User: The target is a Micrococcaceae protein annotated "Sporulation and spore germination", and the starting design is a 67-residue minibinder. How does it sit?

Target: MTAYYVLLDDGGSNGVRFGCNDSLVGMDSAAPDSDPLPAAIGALLQGTGGAGMPGPGAGPAREMYNALADSGLKFLSGSFDGTTVTVYLAGALSLGGVCDIPRVEAQLTQTAVAAVGAIRAEIYVNGQPLKEALRQD

Starting design: GPPPLTHKQLEELARLLEAKNLSALIREEGGFFRITVYRKEPSPDLPPYYEKNAKSFEELKEIIRAQ

Predicted starting complex, target first:
Amino acid sequence: MTAYYVLLDDGGSNGVRFGCNDSLVGMDSAAPDSDPLPAAIGALLQGTGGAGMPGPGAGPAREMYNALADSGLKFLSGSFDGTTVTVYLAGALSLGGVCDIPRVEAQLTQTAVAAVGAIRAEIYVNGQPLKEALRQD
Amino acid sequence: GPPPLTHKQLEELARLLEAKNLSALIREEGGFFRITVYRKEPSPDLPPYYEKNAKSFEELKEIIRAQ
Repeated sequence: MTAYYVLLDDGGSNGVRFGCNDSLVGMDSAAPDSDPLPAAIGALLQGTGGAGMPGPGAGPAREMYNALADSGLKFLSGSFDGTTVTVYLAGALSLGGVCDIPRVEAQLTQTAVAAVGAIRAEIYVNGQPLKEALRQD
Repeated sequence: GPPPLTHKQLEELARLLEAKNLSALIREEGGFFRITVYRKEPSPDLPPYYEKNAKSFEELKEIIRAQ
């Protein structure tokens, strides 16, 4: 399974630039037996703050950031219809600043899509679409 | 096969799972839904997850309620 984290303000050096000049990086781990989606999303939601996390490759030369680390979200359900993966989360959403908005969107969307091979993801927090939940926080 | 789950049906399943302190993944597979239910608290009497096929939204609800 692969969970996606942020390399802060690196000019997109590890992929496509987004948000505040960041890039998105995948961290691979042992796949669960049947369903990587709960495990991959769970890794993002259980993560501590991003400072000090090792980046891709050996050692901690680059630190990864997790915009979800200060939130108290939990995974409720996922559904995949062959095209769209739909994920329901519940709990408290907490952002460190406006740059965390695109970071949260990118981390959750790419992690969900990669986990099941979807074309797109639809993420809900406490019954609201993620984009709306991020605006109200 | 069964009709695709609507957003309202998915939302209802998510609330039912939350009320029982469970989580799940539902996949649409040729002619049925496959649901894997995960338990958040360890239990010596129950496996860490439970998996079953369902032919309808109503069966999905029954599966979750039975956990």

Advisor: The binder's first strand pairs with a target strand, the backbones of binder Ala24, Ile26 and Glu28 hydrogen-bonding to target Leu76, Gly78 and Phe80. Its first helix covers target Tyr88, while binder Arg27, Thr36 and Tyr38 engage target Asp35. All structures and outcomes here are predictions, with no experimental measurements behind them. Each variant is built on, and compared with, the best design so far, called the reference.

User: What does binder Asp45 to Gly do?

Advisor: Predicted affinity rises, and this becomes the reference. Neither residue at this loop position holds a target contact, so the reason is unclear; glycine may let the loop bend more easily.

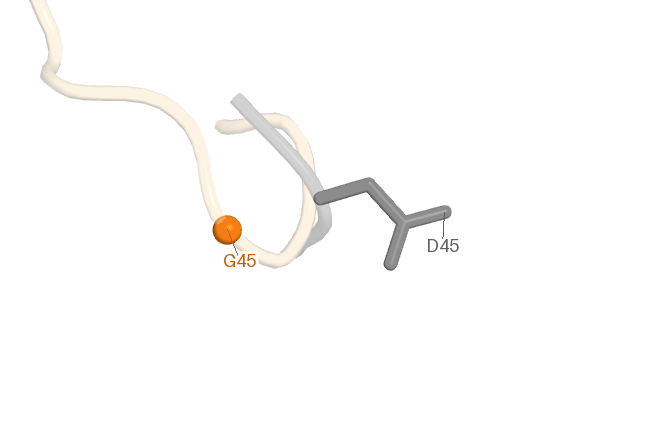
Asp45 to Gly, with no target residue near enough to draw; close-ups show old side chains gray, new ones orange and target residues blue. Only one of the repeated predictions is pictured each time, with dashes for its possible hydrogen bonds; the text counts only contacts that most of the models share.

User: And Leu10 to Ile with Ala14 to Gly?

Advisor: The calculation strongly disfavors the pair. Both original residues rest against target Tyr88, and the variant has no reliable placement. Glycine and beta-branched isoleucine could each weaken the helix.

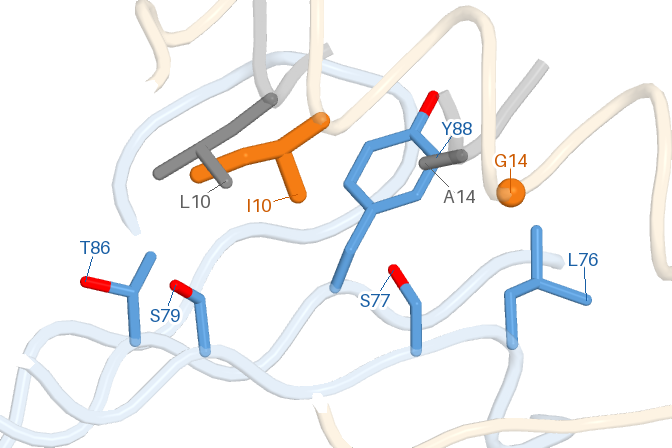
Leu10 to Ile and Ala14 to Gly, near target Leu76, Thr86 and Tyr88.

User: What about Glu11 to Asp with Ala14 to Val?

Advisor: This scores far below the reference. Both positions originally touch target Tyr88, but the new arrangement is too uncertain to read. Aspartate and valine suit helices less well, which may contribute.

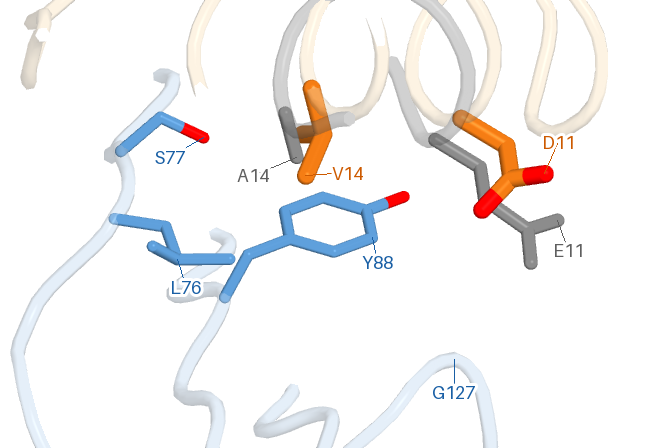
Ala14 to Val and Glu11 to Asp, beside target Leu76, Tyr88 and Gly127.

User: Leu46 to Glu?

Advisor: Predicted affinity falls. This loop position has no lasting target contact before or after, so the contacts leave the loss unexplained.

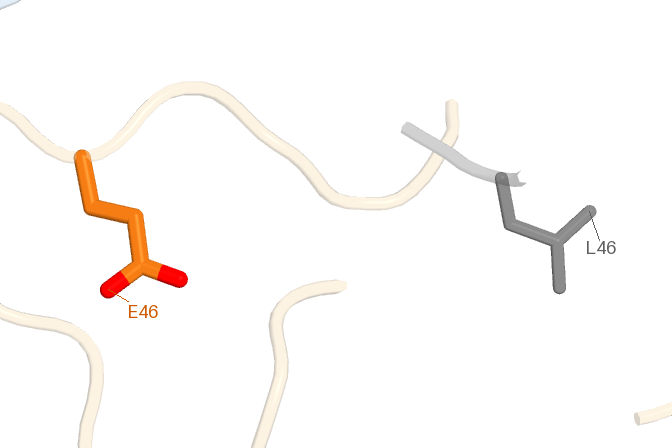
Leu46 to Glu, with the old binder overlaid on the new pose and no target residue within drawing range.

User: How does Leu17 to Ile fare?

Advisor: It is inferior by the score. Either side chain only grazes target Leu76 and Ser77, so the cost may come from branching close to the helix backbone.

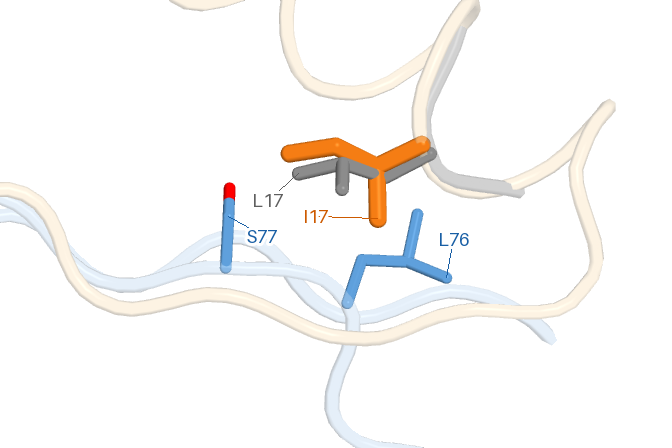
Leu17 to Ile, beside target Leu76 and Ser77.

User: Suppose we combine Leu5 to Ser, Leu10 to Ile and Tyr38 to Arg?

Advisor: Predicted affinity falls sharply, and no dependable pose emerges. In the reference, binder Leu5 brushes target Ser79, binder Leu10 covers target Thr86 and Tyr88, and binder Tyr38 hydrogen-bonds to target Asp35. Any of the replacements could be responsible.

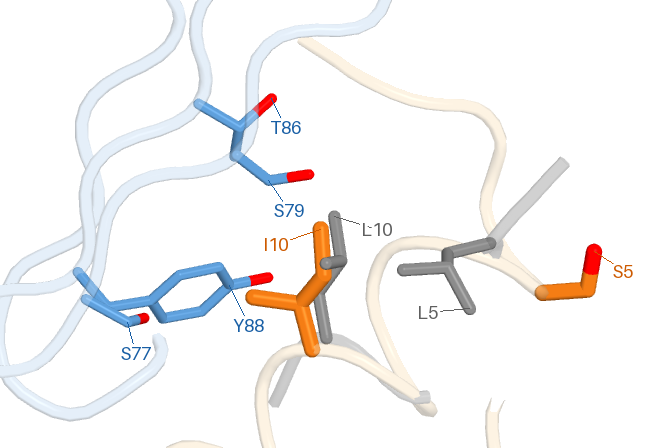
Leu10 to Ile and Leu5 to Ser, overlaid on the earlier pose near target Ser79, Thr86 and Tyr88.

User: What about Leu25 to Phe with Glu51 to Arg?

Advisor: The variant scores far above the reference and takes its place. On the binder's first strand, leucine reaches target Asp35 and Gly78; phenylalanine adds target Leu37, Pro38, Ser79, Phe80 and Val116, apparently filling a largely hydrophobic pocket. On the third strand, Arg51 forms a salt bridge with target Asp35, where glutamate offers a like charge and no steady contact. Both plausibly help, though their shares cannot be separated.

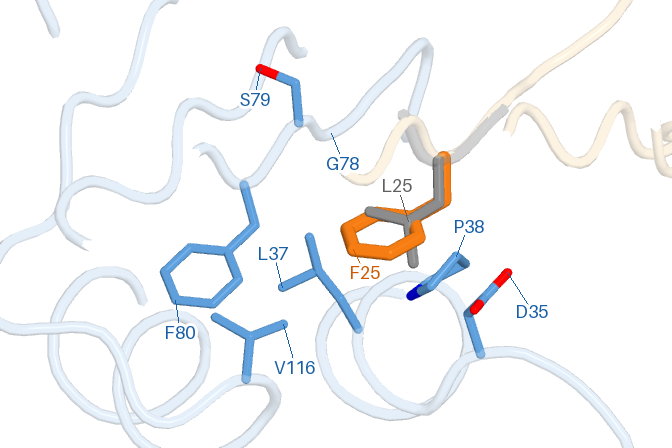
Leu25 to Phe, among target Asp35, Leu37, Pro38, Phe80 and Val116.

User: Glu11 to Gln together with Glu28 to Gln?

Advisor: Predicted affinity is about level, so the reference stays. Binder Gln11 still meets target Tyr88. Binder Gln28 loses contact with target Asp81 but keeps the backbone bond to target Phe80, suggesting neither negative charge is essential.

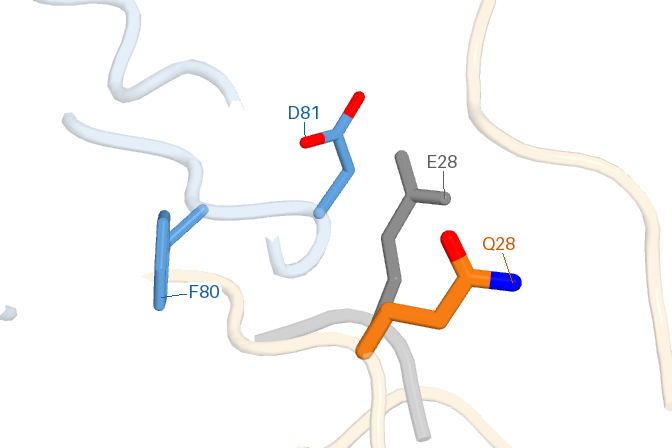
Glu28 to Gln, beside target Phe80 and Asp81.

User: How about Ala14 to Met, Ser23 to Val and Lys40 to Glu?

Advisor: These are heavily disfavored by the calculation. Binder position 14 trades target Tyr88 for Leu76, binder Val23 loses touch with that leucine, and the backbone bond from binder Ala24 to it disappears. Added bulk may disturb the strand pairing, outweighing any relief from removing binder Lys40's charge near target Lys74.

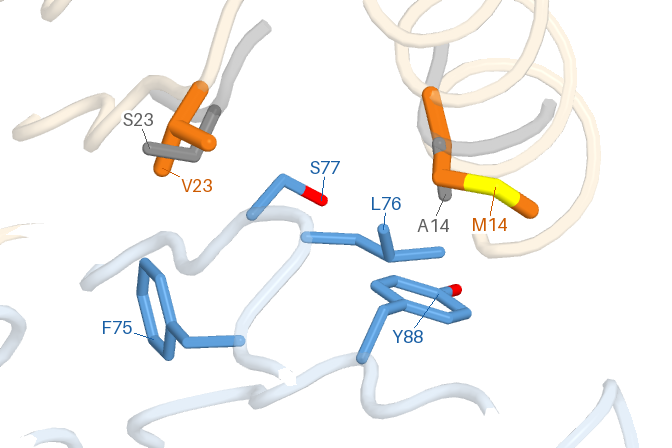
Ala14 to Met and Ser23 to Val, near target Phe75, Leu76 and Tyr88.

User: And Lys40 to Leu alone?

Advisor: It scores alongside the reference and is not kept. Leucine in this loop skims target Lys74 without lysine's like charge, so that repulsion seems to cost little.

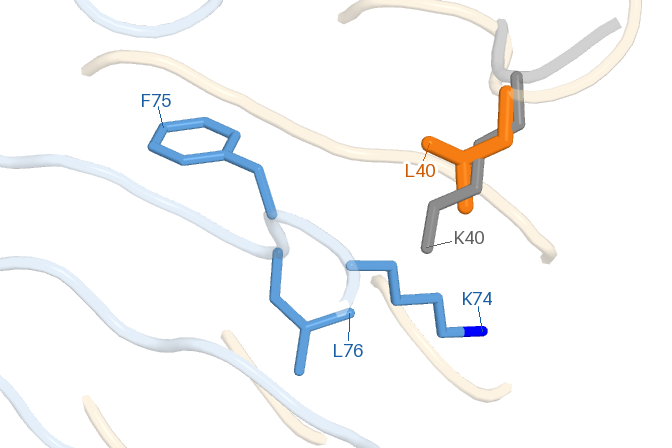
Lys40 to Leu, near target Lys74, Phe75 and Leu76.

User: What happens with Glu28 to Arg, Thr36 to Ser and Ser43 to Lys?

Advisor: The calculation favors this variant, making it the reference. Binder Arg28 retains the backbone bond to target Phe80 and puts a positive charge by target Asp81, probably a better match. Binder Ser36 preserves the hydrogen bond to target Asp35. In the binder's loop, Lys43 gains contact with target Gln46, and Glu41 with target Lys74 and Phe75. No single replacement can take the credit.

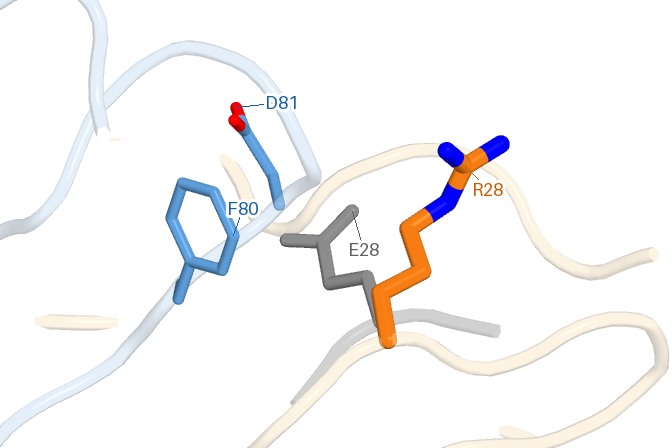
Glu28 to Arg, beside target Phe80 and Asp81.

User: Glu11 to Asp, Phe25 to Leu and Pro44 to Phe?

Advisor: Predicted affinity falls. Binder Asp11 touches target Tyr88, but binder Leu25 no longer reaches target Leu37 or Val116, and binder Phe44 gives up proline's contacts with target Ala39 and Ala43. Lost hydrophobic packing at either site could explain the drop.

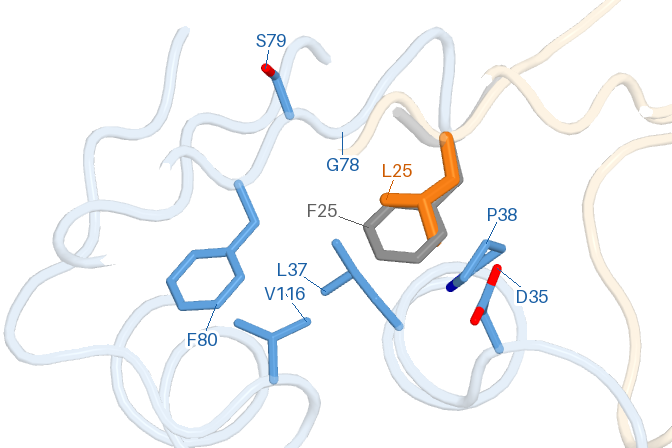
Phe25 to Leu, among target Leu37, Pro38, Phe80 and Val116.

User: What does Ile26 to Ala do?

Advisor: The score hardly moves, and the reference stands. Contact with target Ser79 goes, while the backbone bonds to target Gly78 and Phe80 persist. This strand position appears to work mainly through its backbone.

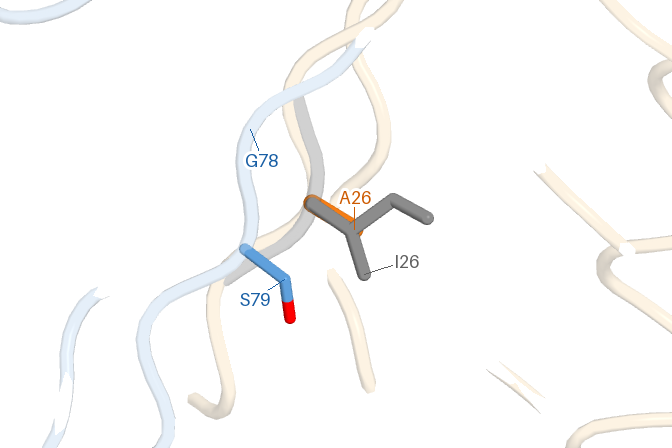
Ile26 to Ala, beside target Gly78 and Ser79.

User: And Leu10 to Val, Ala24 to Trp and Arg27 to Val?

Advisor: That set is far inferior by the score. Binder Val10 loses target Thr86, while binder position 27 still only grazes target Phe80. Binder Trp24 keeps the strand pairing and adds contact with target Ser77 and Gly78. The contacts hardly explain so large a loss; a weakened helix or crowding by tryptophan might.

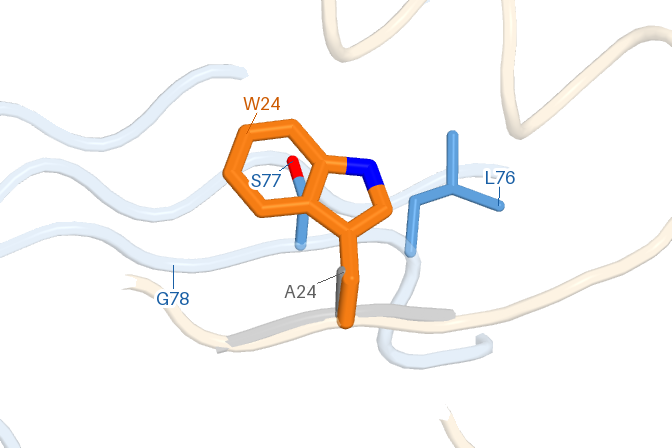
Ala24 to Trp, near target Leu76, Ser77 and Gly78.

User: Pro4 to Lys with Leu10 to Glu?

Advisor: The calculation shows no clear preference, so neither is kept. Binder Lys4, in a loop, makes fuller contact with target Asp81. Binder Glu10 still covers target Thr86 and Tyr88 and adds a hydrogen bond to target Ser79, suggesting this position need not be strictly hydrophobic.

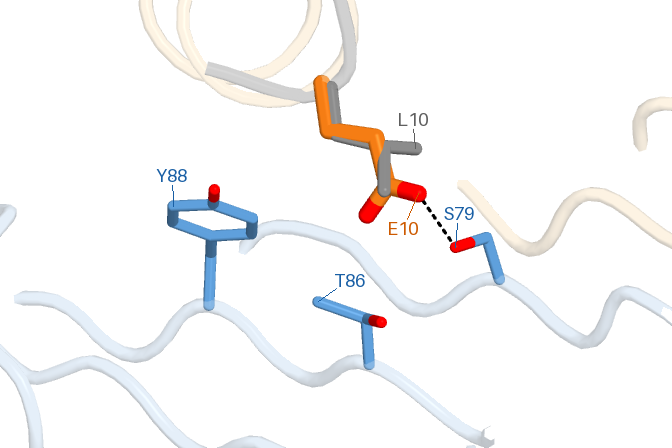
Leu10 to Glu, beside target Ser79, Thr86 and Tyr88.

User: What about Arg27 to Lys, Lys43 to Phe and Leu46 to Tyr?

Advisor: Predicted affinity is much the same, leaving the reference in place. Binder Lys27 remains peripheral, binder Phe43 meets target Gln46 as lysine does, and binder Tyr46 loses a backbone bond to target Ser34. Aromatic rings seem to offer little at these loop positions.

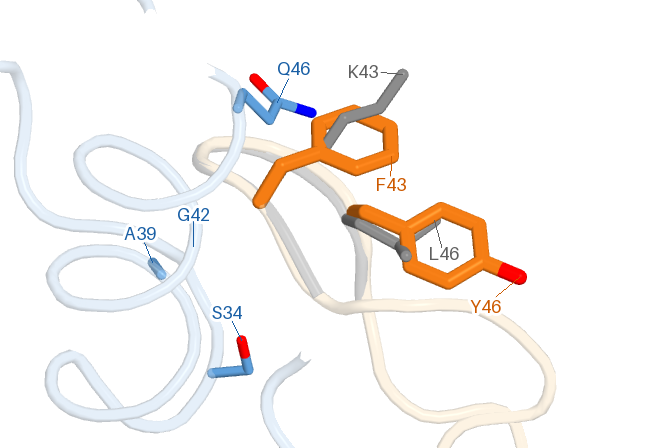
Lys43 to Phe and Leu46 to Tyr, near target Ser34, Ala39 and Gln46.

User: Glu18 to Leu with Pro42 to Lys?

Advisor: The pair roughly ties with the reference and is not adopted. Binder Leu18 maintains the helix's contact with target Leu76, whereas binder Lys42 loses proline's contacts with target Pro38 and Phe75. Gains elsewhere, such as binder Phe25 reaching target Phe80, may compensate.

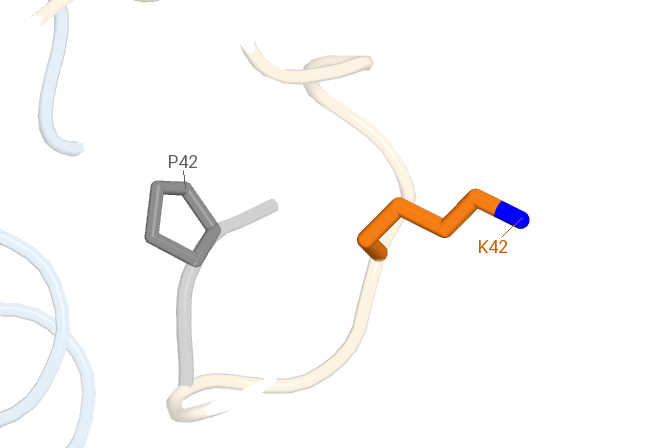
Pro42 to Lys, with the old binder overlaid on the new pose and no target residue near enough to draw.

User: Which design is best overall, and what does this target want?

Advisor: The best carries Leu25 to Phe, Glu28 to Arg, Thr36 to Ser, Ser43 to Lys, Asp45 to Gly and Glu51 to Arg. It scores far above the start, with a confidently predicted interface.

Final design: GPPPLTHKQLEELARLLEAKNLSAFIRREGGFFRISVYRKEPKPGLPPYYRKNAKSFEELKEIIRAQ

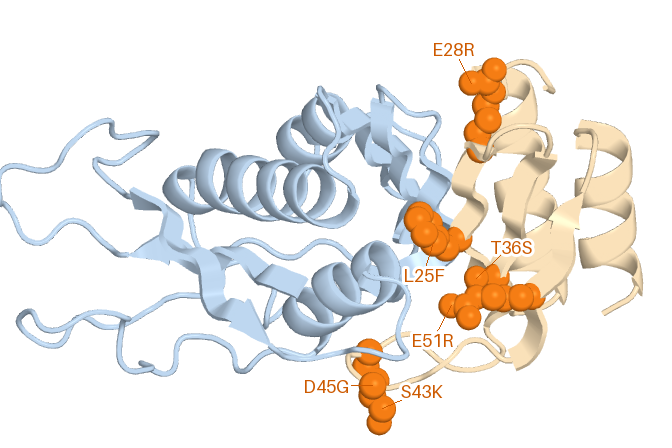
The final complex, with the target pale blue, the binder pale orange and side chains that differ from the start as orange spheres.

The predictions favor a binder strand paired through positions 24, 26 and 28 with target Leu76, Gly78 and Phe80, with phenylalanine at binder position 25 reaching toward target Leu37 and Val116. Around target Asp35 they favor binder Arg51 and hydroxyl groups at 36 and 38. Binder Arg28 beside target Asp81 and Lys43 beside target Gln46 also suit the calculation, although Gly45 is the only retained replacement tested alone.

On the binder helix, the predictions favor keeping His7, Leu10 and a small Ala14 over target Tyr88, with glutamate tolerated at 10 in one pairing. They argue against beta-branched residues at 10, 14 and 17, glycine at 14, and extra bulk at 14, 23 and 24, mostly on the evidence of combined replacements. Glutamate at binder position 46 is disfavored on its own.